A helical minibinder against elongation factor Ts

The starting design is a 64-residue minibinder whose three helices sit against a helix and its flanking loops on the target, bacterial elongation factor Ts. All structures and binding outcomes here are computed predictions, not measurements.

Target sequence: MPGIIESYIHTGNTIGVLVEISCQSDWGARTSELKALAKDIAMQVAACPTVKYVKRTDISTDLVRQEKAIEMSREDLSDQPANVKEKIVRQRVEKRLKEMSLYEQPYIRDLNITVEDLVKLHIAKLSENIQVCRFVRFMVGESANPSPPTSGSGVPRKPLPNPPEPLASEEKLE

Starting design: MSKYEKKKYRQYRRNIRKVLEQGLLSLEELQEVANLMKKKPDFALFYEVFQEIKKENKEKEKKQ

Predicted structure:
């Protein structure tokens, strides 16, 4: 399948990202538009440390059930009526799954659109079936095999793996 | 219409028809994209071409 791989190393050289984007044709893969999209996606991944999956649908049903079980068992809900507890759990799970999904993030260069909207814009402009296939993010000082969110190894999902906070530049300019 | 605008018009017609025929985006998704492009000065033509194609497709369906 045609496509490109693009990289981004964040200023300070402590965060690095690789992204794979596919399309339909070798021509599409060679366009400057696709290369620019790939760089923008790589920068987005670097800026959003909670993001672990490309799309909401990439999150397995087992992982969703694990997230529900964790939220249902939290002590701050133990005194709530069942209907209130269920509503709160649903909202918390939805928020966490959204935080993990690249496509659902506000695009860092235009917060009025999502990353998914940005991809759809390029699909329409290039008439190519463009998809973000996968990404990897490395961060200086994190473990060689960071646990995925809600892994079966018993690692608490609450703390993010050791990536830096999103958009480090927002807080450092002061 | 300038030479540049005629080229863009033909390009947008081809691209939008391909997107719809191949199902790369749903009609609703392409509408959302067209609305986003309408706000950008260089892409207002895309929005108008999309409205044309929708009207043409609706008229074909009524004739069928």
């Amino acid at each position: 399948m045609p496509g490109i791989i693009e990289s981004y190393i964040h200023t300070g050289n402590t965060i690095g990202v690789l992204v794979e984007i596919s399309c339909q044709s070798d021509w599409g893969a060679r366009t400057s538009e696709l290369k620019a999209l790939a760089k923008d996606i790589a920068m987005q991944v670097a800026a959003c440390p909670t993001v672990k999956y490309v799309k909401r649908t990439d999150i397995s049903t087992d992982l969703v059930r694990q997230e529900k079980a964790i939220e249902m068992s939290r002590e701050d809900l133990s005194d709530q009526p069942a209907n209130v507890k269920e509503k709160i759990v649903r909202q918390r799970v939805e928020k966490r799954l959204k935080e993990m999904s690249l496509y659902e993030q506000p695009y860092i260069r235009d917060l009025n659109i999502t990353v998914e909207d940005l991809v759809k814009l390029h699909i329409a402009k290039l008439s190519e079936n463009i998809q973000v296939c996968r990404f990897v993010r490395f961060m200086v000082g994190e473990s060689a095999n960071p646990s995925p969110p809600t892994s079966g190894s018993g690692v608490p999902r609450k703390p993010l793996p050791n990536p830096p906070e999103p958009l480090a530049s927002e807080e450092k300019l002061e | 219409m300038s030479k540049y605008e005629k080229k863009k018009y033909r390009q947008y017609r081809r691209n939008i028809r391909k997107v719809l025929e191949q199902g790369l985006l749903s009609l609703e998704e392409l509408q959302e994209v067209a609305n986003l492009m309408k706000k950008k000065p260089d892409f207002a033509l895309f929005y108008e071409v999309f409205q044309e194609i929708k009207k043409e497709n609706k008229e074909k369906e009524k004739k069928q």

From the binder's first helix, Asn15 and Lys18 hydrogen bond to the target backbone at Lys125 and Ser127, respectively. In the following loop, Leu24 rests against target Ile123 and residues 127 to 129. The second helix lays Val33, Leu36 and Met37 over target Leu121, while its Glu29 forms a salt bridge with target Lys120. From the third, Phe43 meets target Lys125 and Phe46 meets target Ala124. Each trial mutates the best binder so far, called the incumbent.

The first variant, with leucine 24 to aspartate and glutamate 32 to lysine, is predicted to engage the target far less strongly than the starting design. Lys32 should relieve repulsion near target Asp117, but Asp24 puts a charge where leucine covered target Ile123. That may be the greater cost, though no reliable complex emerges to confirm it.

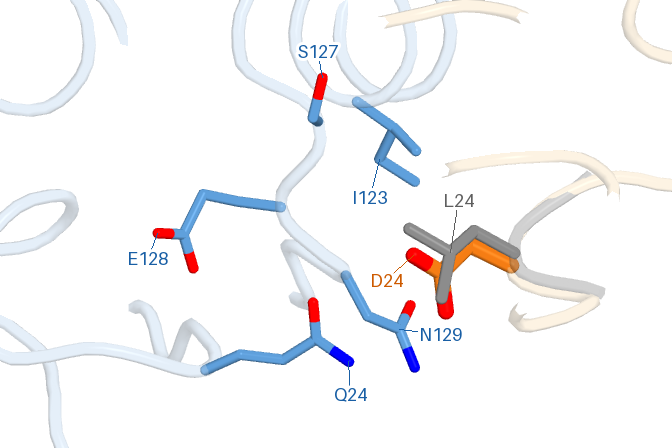
Leucine 24 to aspartate near target Ile123 and Glu128, with the old side chain gray, the new orange and target residues blue. Each close-up shows one of several predicted models, with close polar atoms joined by dashes; a bond that most other predictions lack is treated as absent in the text.

Were the binder to take on asparagine 15 to serine and leucine 25 to isoleucine, the predicted result would be weaker binding. Ile25 still meets target Lys120 and Ile123. Ser15 keeps the hydrogen bond to target Lys125 but loses that to Ser127, perhaps because it is too short, and binder Lys18 and Gln22 lose their hydrogen bonds too.

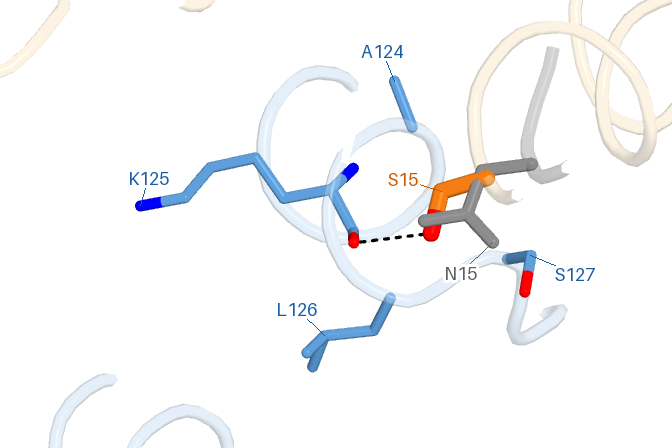
Asparagine 15 to serine beside target Lys125 and Ser127.

Computed affinity following lysine 18 to tyrosine and glutamate 29 to lysine turns out far lower. The binder sits differently: Tyr18 has no lasting contact, and Lys29 turns to target Asn112 and Asp117. Losing the bond to target Ser127 while reversing the charge facing Lys120 plausibly unseats it.

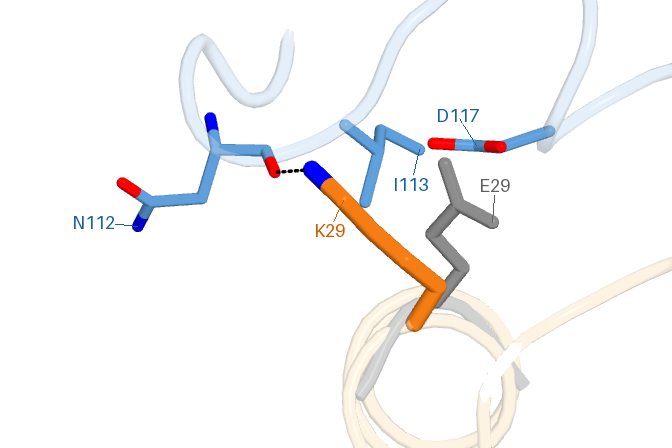
Glutamate 29 to lysine near target Asn112 and Asp117, with the old binder laid onto the new pose.

The variant with lysine 18 to histidine and leucine 24 to arginine is predicted to bind far less strongly than the incumbent. Its placement is uncertain. Both original residues touch target Ser127, so the pair probably disturbs the hold on that loop.

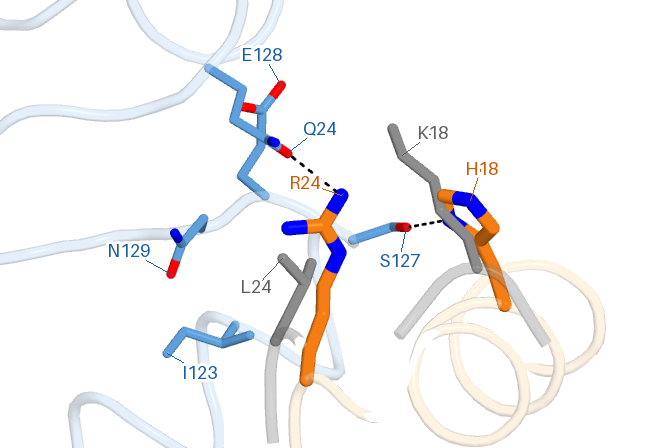
Leucine 24 to arginine and lysine 18 to histidine around target Ile123 and Ser127.

Changing methionine 37 to phenylalanine and lysine 40 to tyrosine would be expected to improve binding. Met37 touched target Leu121 and Lys125, whereas the ring spreads across Ile113, Asp117 and Leu121, a largely nonpolar patch. In the binder's second loop, Tyr40 hydrogen bonds to target Asp110, where lysine had no stable partner. Either gain may matter, and both mutations are carried forward.

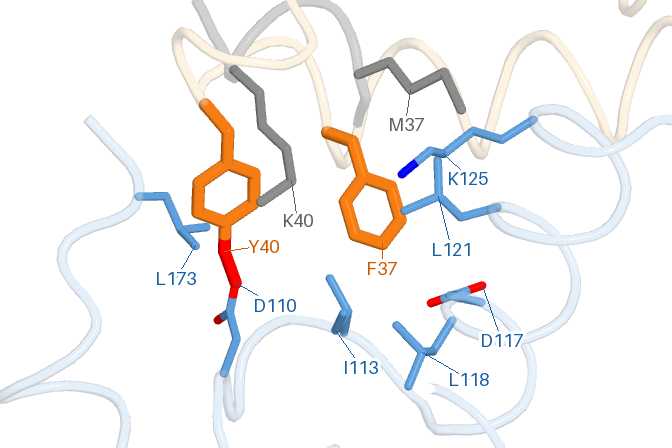
Methionine 37 to phenylalanine and lysine 40 to tyrosine with target Asp110, Ile113 and Leu121.

Predicted affinity following alanine 34 to methionine, phenylalanine 46 to leucine and glutamine 51 to leucine turns out higher. Met34, on the second helix, now grazes target Leu121 and Ala124. On the third, Leu46 trades target Ala124 for Lys125, while Leu51 stays off the interface. Binder Phe37 also reaches target Leu118, and binder Lys39 pairs with target Asp110. The helices may be settling more snugly, though no single mutation can be credited. All three join the incumbent.

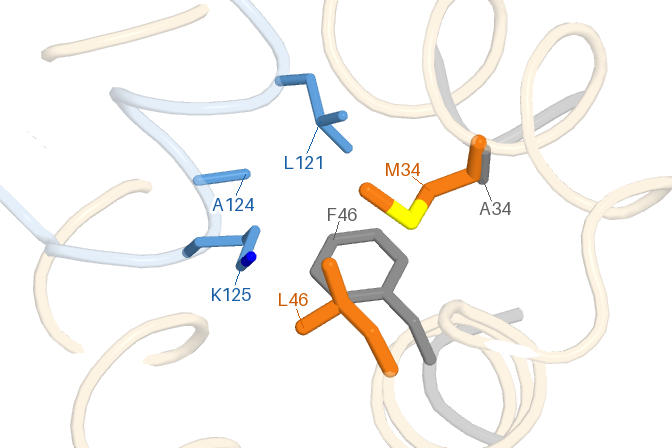
Phenylalanine 46 to leucine and alanine 34 to methionine with target Leu121, Ala124 and Lys125.

With glutamate 29 to tryptophan and valine 33 to isoleucine, the binder is modelled as engaging far less strongly. Trp29 lies against target Lys120 but cannot form the salt bridge. Ile33 adds contact with target Asp117, yet binder Lys18, Leu36 and Phe37 each lose an interaction, suggesting that the extra bulk shifts the fit.

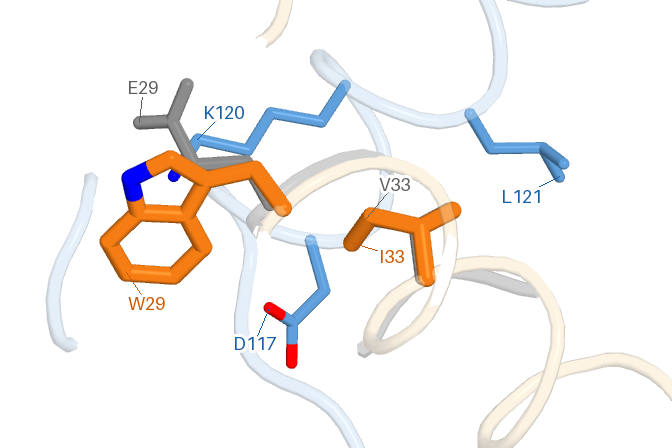
Valine 33 to isoleucine and glutamate 29 to tryptophan with target Asp117, Lys120 and Leu121.

Were the incumbent to take on leucine 36 to proline and phenylalanine 37 to methionine, a large loss of binding is predicted. Pro36 keeps target Ile113 but loses Asp117, and Met37 retains only Leu121 of the ring's target partners. Proline, lacking a backbone amide hydrogen, may also distort the second helix.

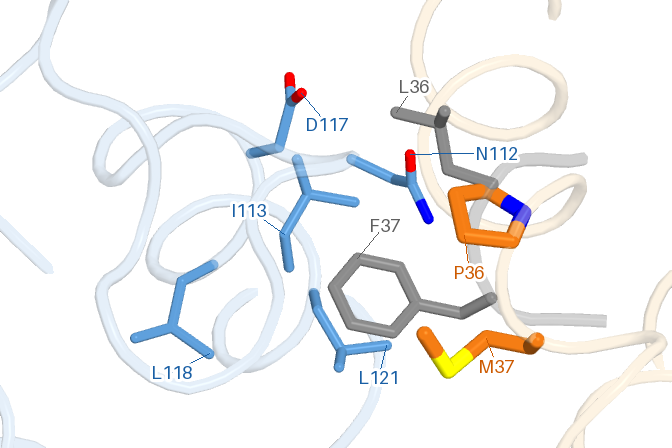
Phenylalanine 37 to methionine and leucine 36 to proline with target Ile113, Asp117 and Leu121.

Modelled affinity after leucine 30 to methionine, valine 33 to alanine and lysine 39 to tyrosine is far lower. Met30 packs more fully against target Ala124, but Ala33 scarcely reaches target Lys120 and Leu121, and Tyr39 forfeits the salt bridge to target Asp110. The losses apparently outweigh the gain.

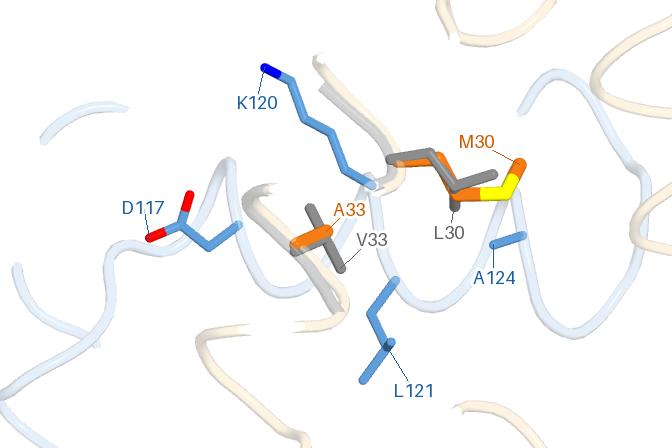
Valine 33 to alanine and leucine 30 to methionine with target Lys120, Leu121 and Ala124.

The variant with lysine 8 to glycine and methionine 34 to glutamine is predicted to engage far less strongly, and finds no dependable placement. Lys8 only brushed target Glu33, and Met34 target Leu121 and Ala124, so contacts explain little. Glycine may loosen the first helix, and glutamine may suit nonpolar surroundings poorly.

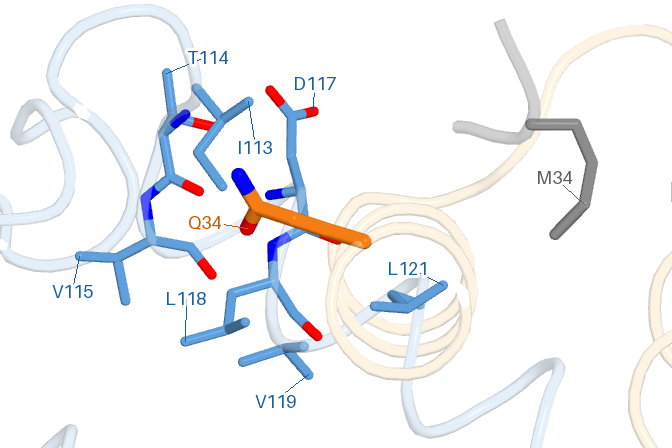
Methionine 34 to glutamine near target Leu118 and Leu121, overlaid on the incumbent's pose.

Mutating tyrosine 12 to alanine and asparagine 15 to glutamine would bring a large predicted loss of binding. Ala12 gives up a light touch on target Lys125. Gln15 still bonds to that residue's backbone, but its hydrogen bond to target Ser127 now comes from the main chain. The longer amide may fit less well, though these modest changes hardly explain so steep a fall.

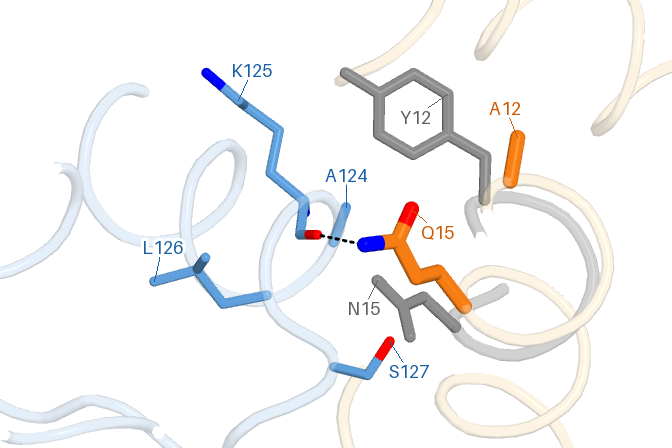
Asparagine 15 to glutamine and tyrosine 12 to alanine beside target Lys125 and Ser127.

Computed affinity following leucine 24 to asparagine and leucine 46 to isoleucine turns out far lower. Ile46 preserves contact with target Lys125, whereas Asn24 merely skims the surface that leucine covered, and binder Lys18 loses its hydrogen bond. The polar residue at 24 is the likelier cause.

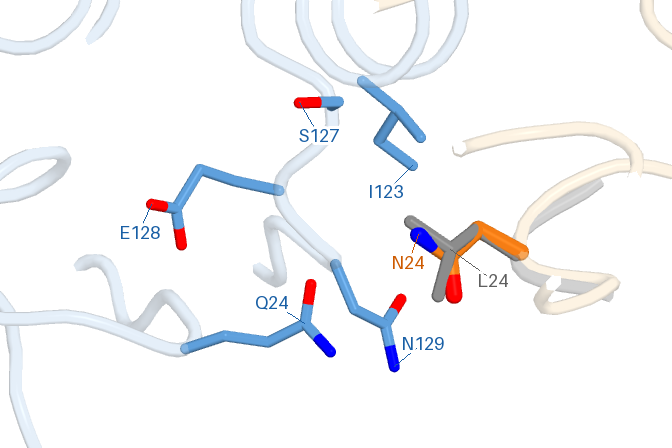
Leucine 24 to asparagine near target Ile123, Ser127, Glu128 and Asn129.

A variant combining asparagine 15 to isoleucine, glutamate 29 to lysine and lysine 39 to aspartate is expected to bind far less strongly. It cannot be placed with confidence. In the incumbent's arrangement, isoleucine could not supply the amide's hydrogen bonds, and like charges would face target Lys120 and Asp110.

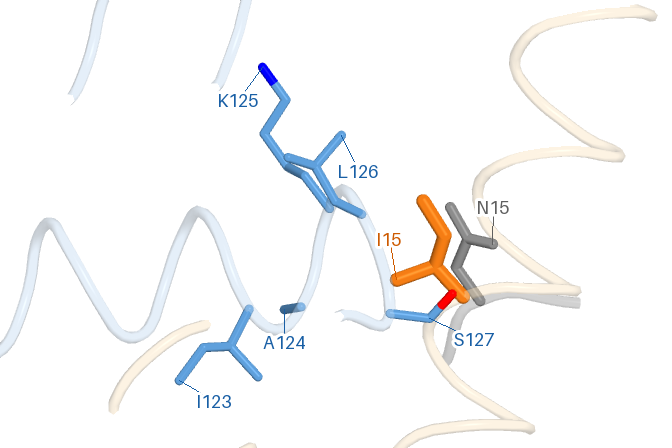
Asparagine 15 to isoleucine near target Lys125 and Ser127, overlaid on the incumbent's pose.

Were the binder to adopt asparagine 15 to valine and tyrosine 40 to asparagine, predicted binding would fall sharply. No clear arrangement emerges. Valine's side chain cannot hydrogen bond to target Lys125 or Ser127, and Asn40 is probably too short to reach target Asp110.

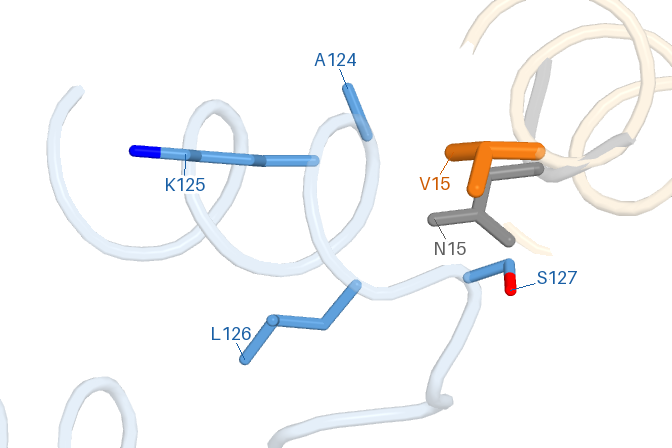
Asparagine 15 to valine beside target Lys125 and Ser127.

Predicted affinity following phenylalanine 43 to valine and glutamate 59 to lysine, both on the third helix, turns out higher. Val43 keeps target Leu121 and relinquishes Lys125, while neither residue at 59 touches the target consistently. The contacts do not explain the gain. Both mutations are carried forward.

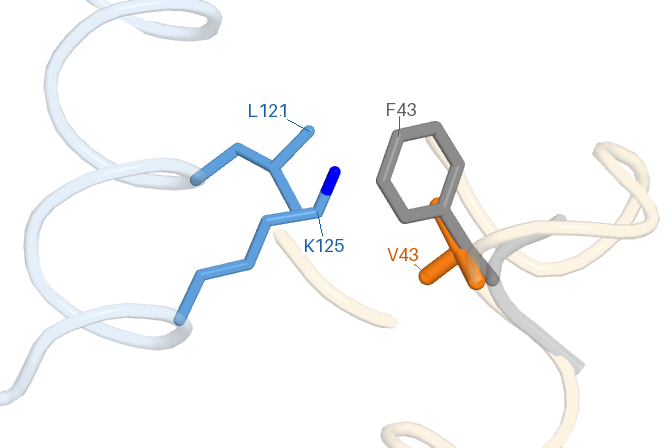
Phenylalanine 43 to valine with target Leu121 and Lys125.

The variant with leucine 24 to phenylalanine, methionine 34 to tryptophan and phenylalanine 37 to valine is computed to engage far less strongly than this incumbent. Its position is unresolved. The new rings may crowd the target helix, while valine probably cannot span the patch from target Ile113 to Leu121.

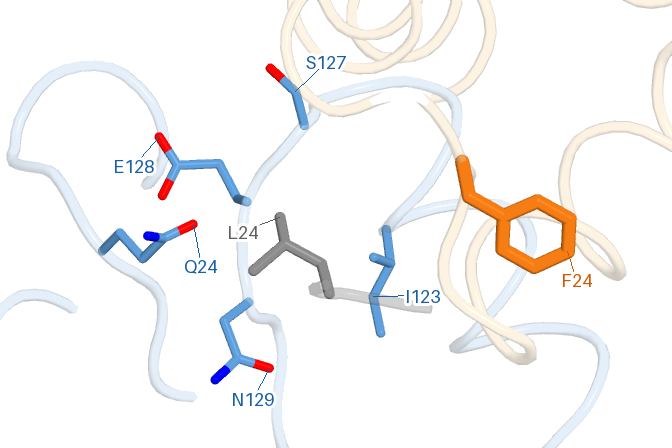
Leucine 24 to phenylalanine near target Ile123 and Asn129, overlaid on the incumbent's pose.

Changing lysine 18 to alanine and glutamine 22 to threonine would cause a large predicted loss of binding, with no trustworthy complex. Gln22 only grazed target Gln24, whereas Lys18 both lay against target Ser127 and bonded to its backbone, so removing the lysine is the more plausible cause.

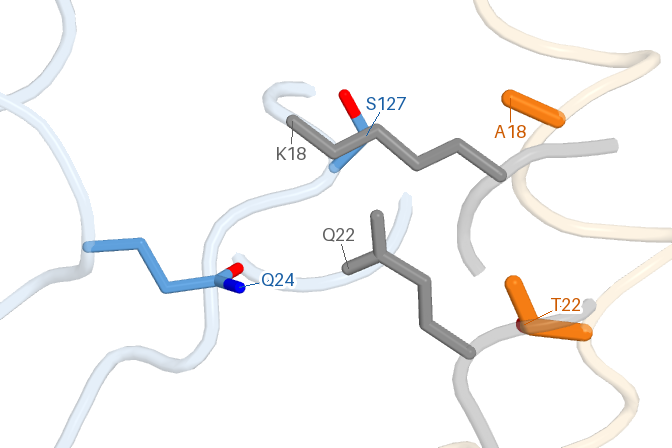
Lysine 18 to alanine and glutamine 22 to threonine near target Gln24 and Ser127, overlaid on the incumbent's pose.

The best design comes from the fifteenth trial and carries Met34, Phe37, Tyr40, Val43, Leu46, Leu51 and Lys59. Its interface is confidently modelled, and it is predicted to bind far better than the start.

Final design: MSKYEKKKYRQYRRNIRKVLEQGLLSLEELQEVMNLFKKYPDVALLYEVFLEIKKENKKKEKKQ

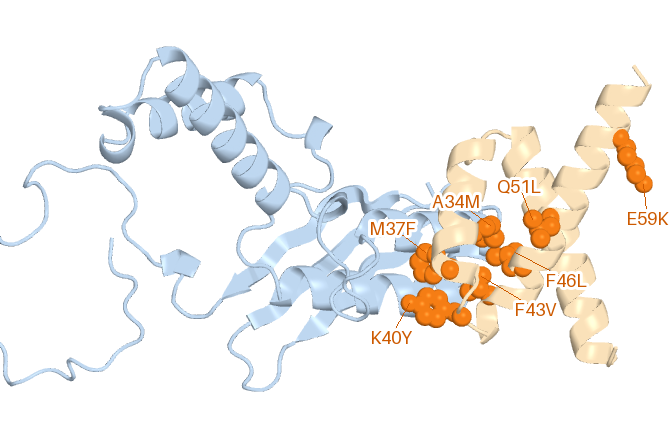
The whole final complex, with the target pale blue, the binder pale orange and side chains that differ from the start as orange spheres.

The predictions favor nonpolar cover for the target helix, with polar anchors in the loops at either end. On the binder, that means leucine at 24 against target Ile123, valine at 33 over target Lys120 and Leu121, and phenylalanine at 37 across target Ile113, Leu118 and Leu121. Methionine at 34 and aliphatic side chains at 43 and 46 accompany the better designs. At one end, binder Asn15 and Lys18 hydrogen bond around target Lys125 and Ser127; at the other, binder Tyr40 reaches target Asp110. Between them, binder Glu29 complements target Lys120.

Because every trial changes several residues, these preferences remain inferences. The predictions disfavor replacing binder Asn15 or Lys18, putting polar, charged or aromatic residues at 24, removing the negative charge at 29, resizing 33, shrinking 37, and introducing proline or glycine into the helices.